Q: The target is a Glyoxalase/Bleomycin resistance protein/Dioxygenase superfamily protein from Alphaproteobacteria.

Target sequence: MTAALGRIVIYTKKIDQMAEFYSRHFGFSVHRPDGDRLVELRPRDFGLTILLHPAAAPQAEGQSLIKLVFDIEDVGSFCARSRANGLTFGKIHQADGYVFANARDPSRNPIQISSRAFAQP

Starting nanobody, numbered sequentially: QVQLVESGGGLVQAGGSLKVSCAASGRGIGRRIMAWFRQAPGKEREFVSGIDYGGSTLYADSVKGRFTISRDNTKNTVSLQMDSLKPEDTAVYYCAAIGGYAGSATDPNSYKYWGQGTQVTVSS

Co-folded model of the target and the binder:
Amino acid sequence: MTAALGRIVIYTKKIDQMAEFYSRHFGFSVHRPDGDRLVELRPRDFGLTILLHPAAAPQAEGQSLIKLVFDIEDVGSFCARSRANGLTFGKIHQADGYVFANARDPSRNPIQISSRAFAQP
Amino acid sequence: QVQLVESGGGLVQAGGSLKVSCAASGRGIGRRIMAWFRQAPGKEREFVSGIDYGGSTLYADSVKGRFTISRDNTKNTVSLQMDSLKPEDTAVYYCAAIGGYAGSATDPNSYKYWGQGTQVTVSS
Repeated sequence: MTAALGRIVIYTKKIDQMAEFYSRHFGFSVHRPDGDRLVELRPRDFGLTILLHPAAAPQAEGQSLIKLVFDIEDVGSFCARSRANGLTFGKIHQADGYVFANARDPSRNPIQISSRAFAQP
Repeated sequence: QVQLVESGGGLVQAGGSLKVSCAASGRGIGRRIMAWFRQAPGKEREFVSGIDYGGSTLYADSVKGRFTISRDNTKNTVSLQMDSLKPEDTAVYYCAAIGGYAGSATDPNSYKYWGQGTQVTVSS
């Protein structure tokens, strides 16, 4: 018996900026249930839900050892569109049979776009 | 590359059932969102149903409750079981696989790979 990974919680001091960022650049829809401190970022069609949780006042940003990876077959085109919309990825790296590029969200969490999922047989 | 071949289309009476299948092969096929679109004469191609690699499904409102999409990742097939068929379901049904996923899974422009289509005709 296995359980599916259904949700990722991101602690942030920048709830609104984070919601706008993921909505603008990755197509999430933003849901703010009445009476709930958490903001839900639901994928447009498929994928995991991201929950944005208020961070405690002393919590530093950019401390995550976890990187969110978005599967994109055409990394170059995605980088170009993202740049036009205000998100600049770093250099496109060539790996064995796929490419990827890194950036950070407004809370300085690492994120990646990668074609690795489409390189496997 | 990705190759998609549909089968199972045909003529059926209104209220009847039909199953169409899509045999898929190519790079990363087990990790791609797969979808069925349809196109009736004189109309634009429209989303019918989609399924991700984990088995989560989406349906157009017009088919919800009547159509069931499924996939078999060991055989790389995607199937669409169509029940309670209506004359307005008459169309060429296309299997599609996502390639440049940067938009909605219901937008045909999100799909890079397409089959040749299979005709489904529902007579009254």

A: Every structure and binding effect here is computed rather than measured.

Q: I'm tempted to skip the nanobody changes G28P, D52W and L58M. Would I miss a better binder?

A: No, predicted binding declines sharply. Originally, D52 and L58 rest against target F46, with L58 also meeting target D45, while G28 grazes the target's tail. The variant has no reliable pose, so the cause is unclear. The start remains the incumbent.

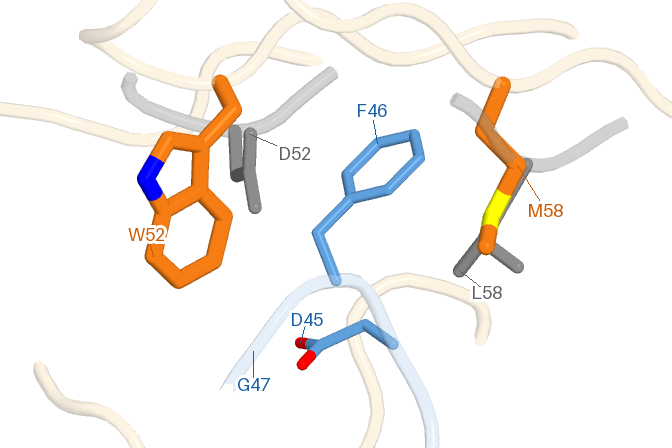
L58M and D52W near target D45 and F46, with old side chains gray, new ones orange and target residues blue. Only one of the repeated predictions is pictured each time, with dashes for its possible hydrogen bonds; the text follows the consensus of the predictions, so the two can differ.

Q: Suppose I introduce L58G and G103N. What happens to binding?

A: Predicted binding decreases greatly. Glycine removes the L58 side chain that meets target D45 and F46, and asparagine adds bulk where G103 skims target R44 and D45. Either might hurt, but no dependable pose emerges.

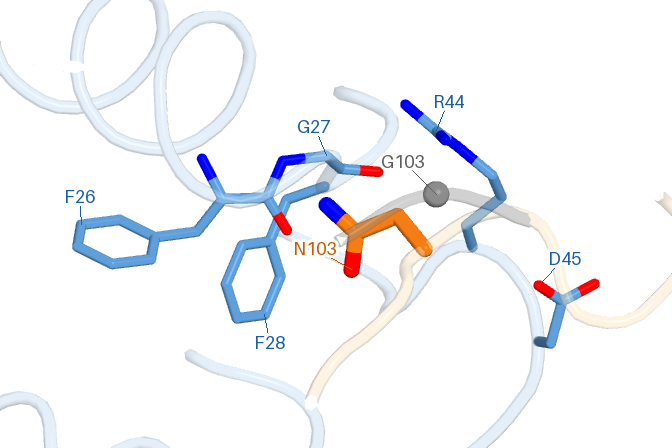
G103N overlaid on the earlier pose, near target R44 and D45.

Q: If G50A, S56D and T57V were made, would binding suffer?

A: No, it is predicted to improve, and this becomes the incumbent. In CDR2, A50 presses against target F46, which glycine hardly reached. Position 56 keeps its contact with that ring, and 57 stays marginal. The added methyl plausibly fills a gap, though no change is tested alone.

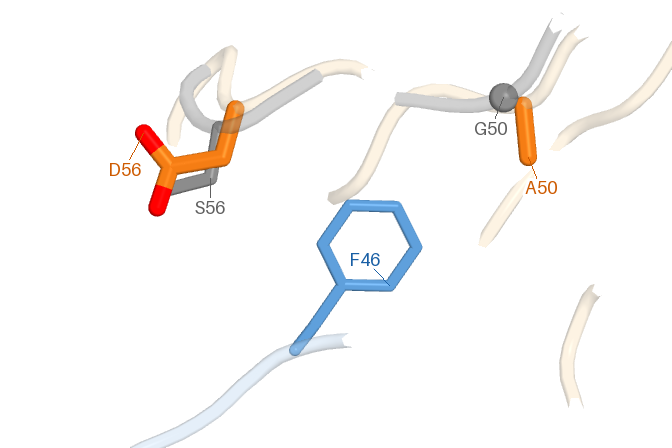
S56D and G50A beside target F46.

Q: Would dropping R31S and Y101L mean missing a better binder?

A: Yes, keep them: modelled binding improves, and both join the incumbent. S31 touches target A117 and hydrogen-bonds to its backbone, as arginine did. In CDR3, L101 retains tyrosine's contacts with target F78 and R81 and adds target S77. Leucine may fit this helix better, although S31 could also contribute.

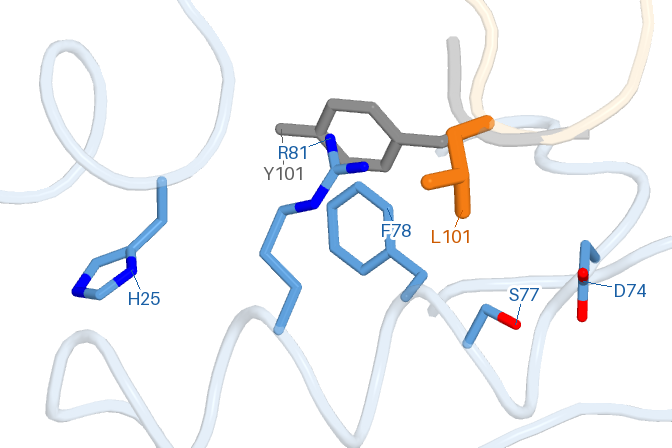
Y101L beside target S77, F78 and R81.

Q: What happens if I introduce D52T, L101N and A105G?

A: Predicted binding falls steeply. T52 still meets target F46, but N101 loses target S77, and G105 keeps its backbone bond to target D45 without packing against D45 or F46. Binder G100 also loses its backbone bond to target D74. Less nonpolar contact is a likely cost.

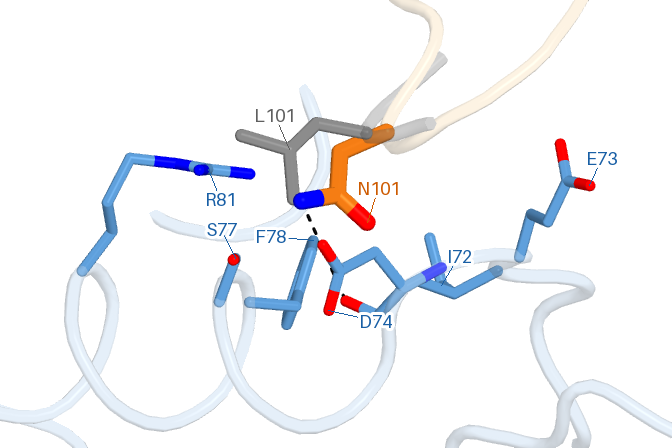
L101N near target S77, F78 and R81.

Q: Would binding suffer with G100A and L101N?

A: Yes, badly, in the prediction. G100 hydrogen-bonds through its backbone to target E73 and D74, whereas alanine merely rests against them and target I72. N101 largely leaves the target helix. The extra methyl may keep the backbones apart.

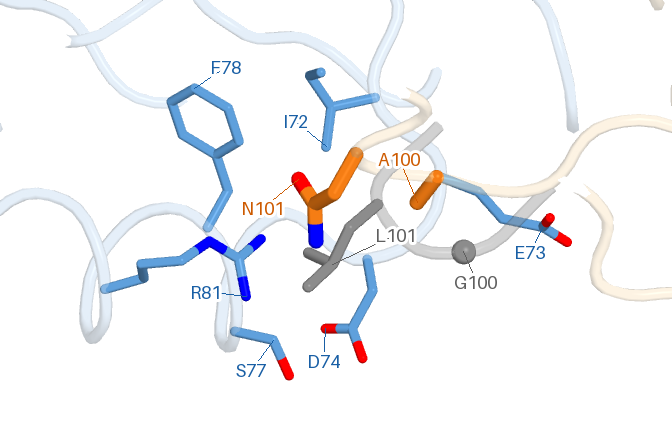
L101N and G100A near target E73, D74 and R81.

Q: Would I lose a better binder by omitting R32H, L101I and Y113A?

A: No, computed binding is far weaker, with no trustworthy pose. In the incumbent, target E73 forms a salt bridge with binder R32 and a hydrogen bond with binder Y113. Alanine and a mostly neutral histidine probably cannot replace those partners.

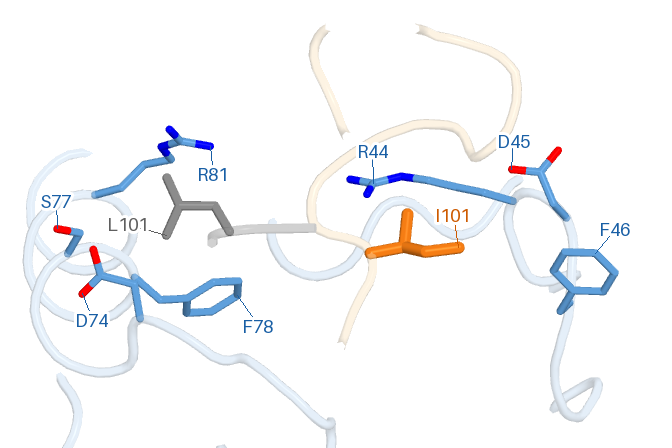
L101I overlaid on the earlier pose, with target F46, F78 and R81.

Q: What do D56V and L58H do to binding?

A: It drops heavily in the prediction. Both positions still touch target F46, and H58 even gains a hydrogen bond to the backbone of target D45. However, binder G100 loses its bonds to target E73 and D74, which may outweigh that gain. The local contacts don't explain this loss.

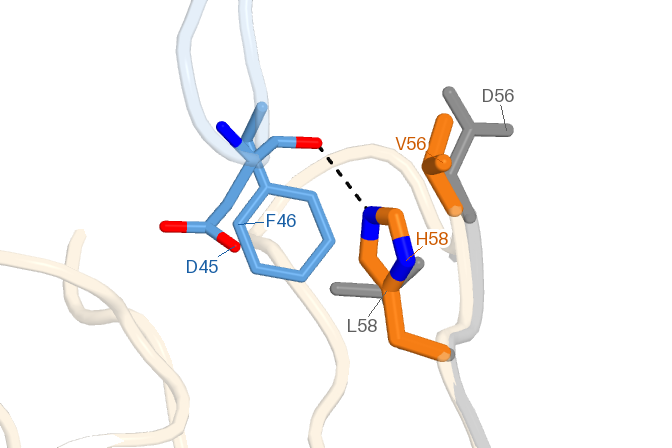
L58H and D56V beside target D45 and F46.

Q: If G99S and L101F were made, would binding suffer?

A: Yes, it is expected to suffer greatly. G99 just brushes target E73, and L101 lies against the target helix. Larger residues could crowd the loop, but the variant cannot be placed reliably.

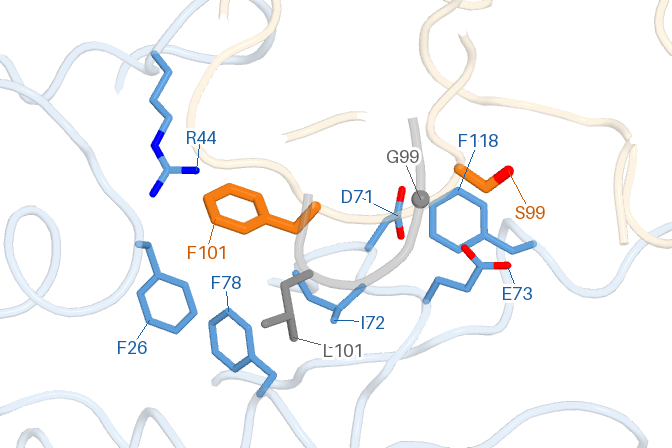
L101F and G99S overlaid on the earlier pose, near target E73 and F78.

Q: I'm tempted to drop S31D and L101I. Would I miss an improvement?

A: No, predicted binding declines sharply. D31 still bonds to target A117, now backbone to backbone, but I101 keeps only target R81, losing S77 and F78. Branching nearer the backbone may suit the helix poorly. At target Q120, binder R27 gains contact while binder G28 loses its hydrogen bond.

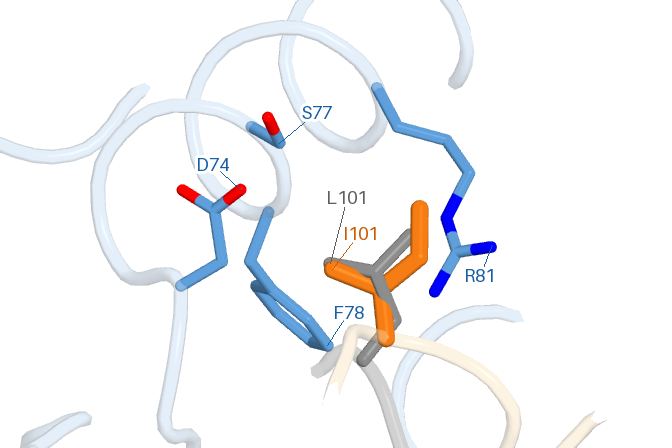
L101I beside target S77, F78 and R81.

Q: Suppose I revert with S31R, A50G and L101Y. What happens?

A: Modelled binding decreases greatly. R31 lacks serine's bond to target A117, G50 scarcely reaches target F46, and Y101 holds only target R81. Binder G100 and Y113 also lose some contact with target E73. The losses span several patches, so no single reversal takes the blame.

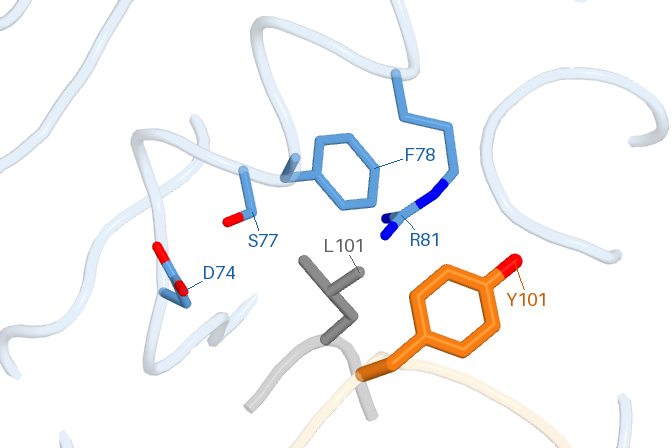
L101Y near target S77, F78 and R81.

Q: Would V57T and A105G harm binding?

A: Yes, the predicted loss is large. Position 57 stays peripheral, but G105 gives up alanine's packing against target D45 and F46, and binder G100 loses its bonds to target E73 and D74. The alanine may help steady CDR3.

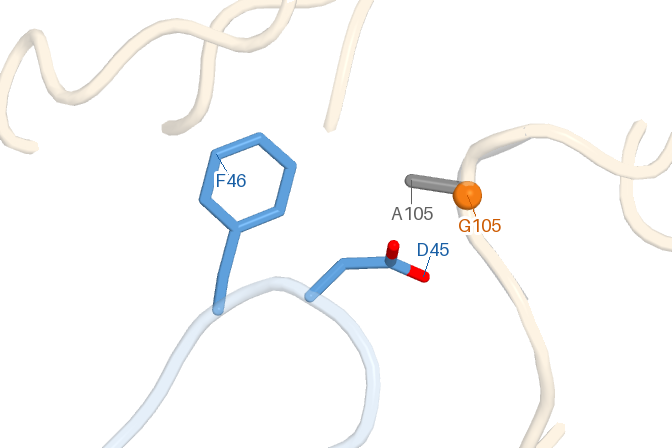
A105G beside target D45 and F46.

Q: Would leaving out G26A and G28E cost me a better binder?

A: No, expected binding is much poorer, and the pose is uncertain. In the incumbent, G26 grazes target P121, and G28 bonds backbone to backbone with target Q120. CDR1 may need glycine's flexibility to meet this tail.

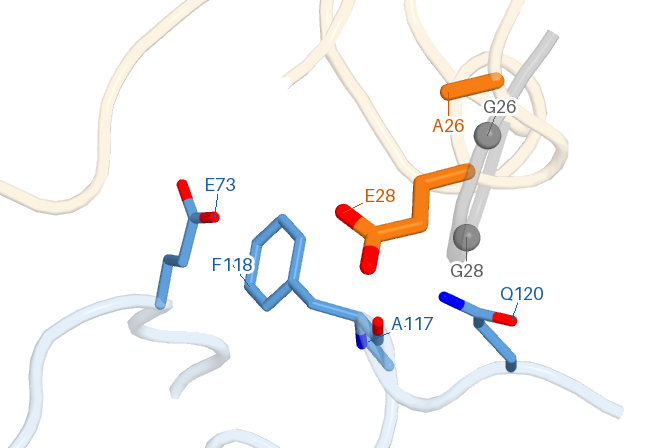
G28E and G26A near target A117, F118 and Q120.

Q: What happens with R32S, I33L and G99V?

A: Predicted binding plunges, leaving no credible pose. Serine cannot reproduce the R32 salt bridge to target E73 and probably cannot reach target F118. The other changes reshape a contact with target F46 and add bulk near target E73, so the causes are inseparable.

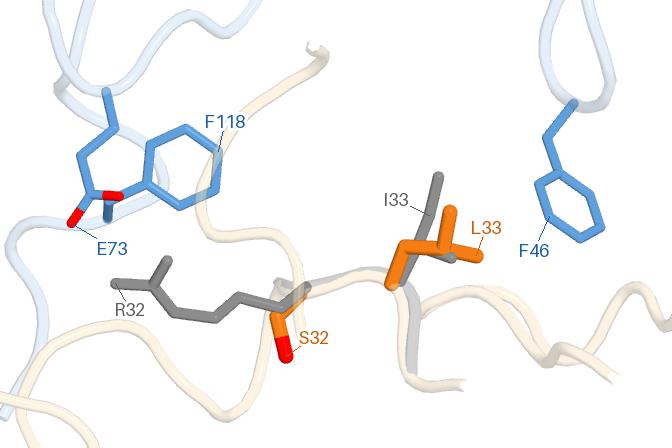
R32S and I33L overlaid on the earlier pose, near target F46, E73 and F118.

Q: If D52N, D56S and L101Y were made, would binding suffer?

A: Yes, severely, as modelled. N52 and S56 still touch target F46, but Y101 loses target S77 and F78, and binder G100 loses a bond to target E73. Tyrosine again seems a poorer fit, though removing the negative charges could matter too.

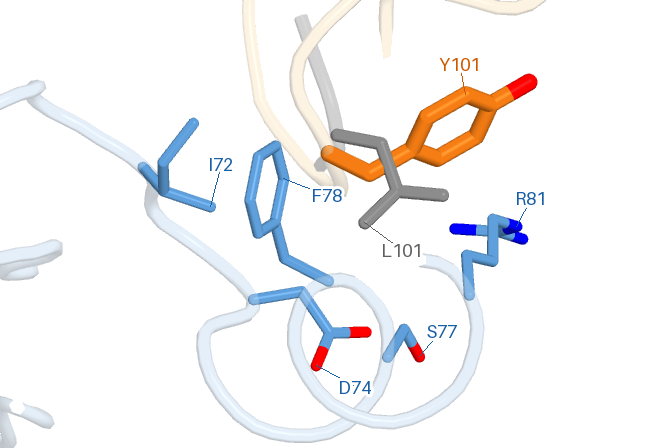
L101Y with target D74, S77, F78 and R81.

Q: Would I miss anything by dropping G100P and L101N?

A: No, computed binding is far worse, without a convincing pose. Proline restricts the backbone and lacks an amide hydrogen, which could disrupt the G100 bonds to target E73 and D74. Asparagine also replaces the nonpolar partner of target F78.

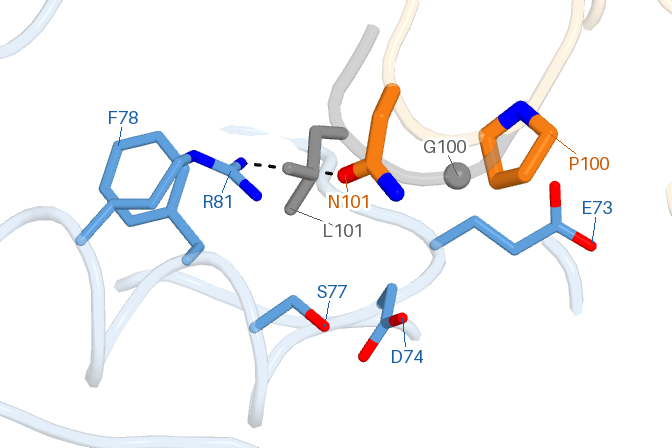
L101N and G100P near target E73, D74 and F78.

Q: Say I introduce I33L and Y113P. How does binding respond?

A: It decreases steeply in the prediction. I33 ordinarily leans on target F46, while Y113 lies against target E73 and hydrogen-bonds to it. Proline cannot supply that bond and may distort the loop, but the pose is too uncertain to tell.

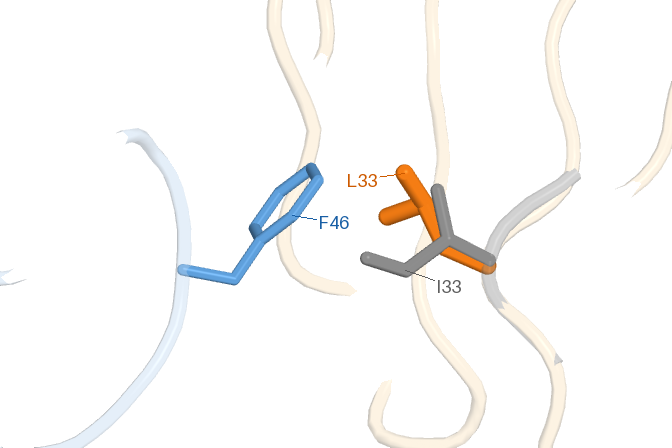
I33L overlaid on the earlier pose, beside target F46.

Q: Would binding suffer with D52N, D56S and A105G?

A: Yes, predicted binding is much weaker. Positions 52 and 56 stay against target F46, but G105 retains only its backbone bond to target D45, and binder G100 loses its bonds to target E73 and D74. Every round containing A105G costs G100 some bonding, suggesting that these parts of CDR3 depend on each other.

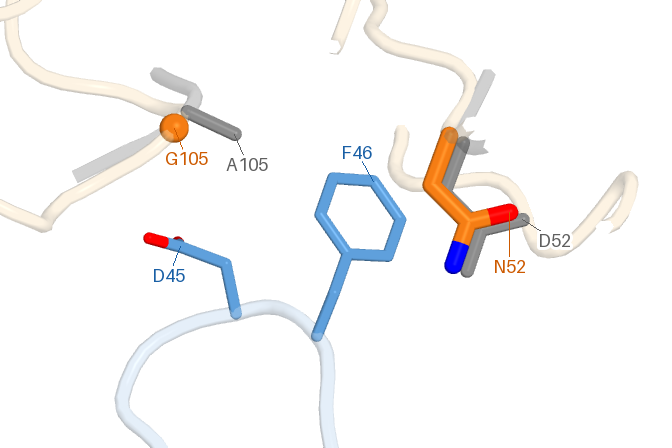
A105G and D52N beside target D45 and F46.

Q: Which design comes out best overall?

A: The incumbent from round four, carrying R31S, G50A, S56D, T57V and Y101L. It is predicted to bind far better than the start, with a confidently modelled interface.

Final sequence: QVQLVESGGGLVQAGGSLKVSCAASGRGIGSRIMAWFRQAPGKEREFVSAIDYGGDVLYADSVKGRFTISRDNTKNTVSLQMDSLKPEDTAVYYCAAIGGLAGSATDPNSYKYWGQGTQVTVSS

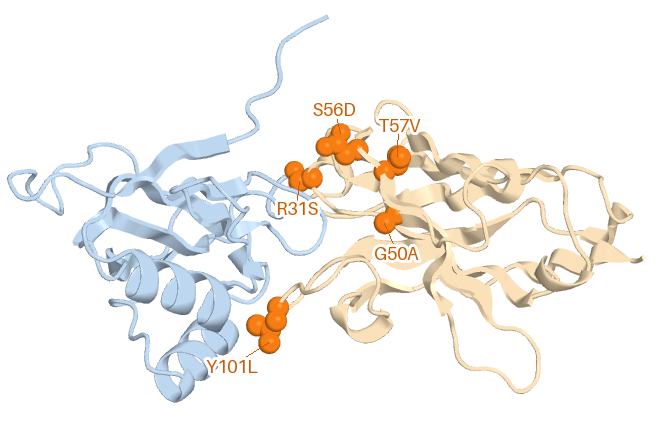
The final complex, with the target pale blue, the binder pale orange and side chains that differ from the start as orange spheres.

Q: What does this target want from a binder?

A: The predictions favor surrounding target F46 with nonpolar binder residues I33, A50, L58 and A105, alongside D52 and D56. Target E73 is best served by the positive charge of binder R32, a hydrogen bond from Y113 and the backbone of G100, which also pairs with target D74. Leucine at binder 101 appears to suit the target helix at S77, F78 and R81. In CDR1, R27 and the small G28 and S31 hydrogen-bond to the backbone of the target's tail.

Because changes come in groups, individual preferences are inferences. Still, the predictions argue against replacing the binder's glycines at 28, 99 and 100, trimming L58 or A105 to glycine, removing R32 or Y113, and putting aromatic residues, asparagine or isoleucine at 101.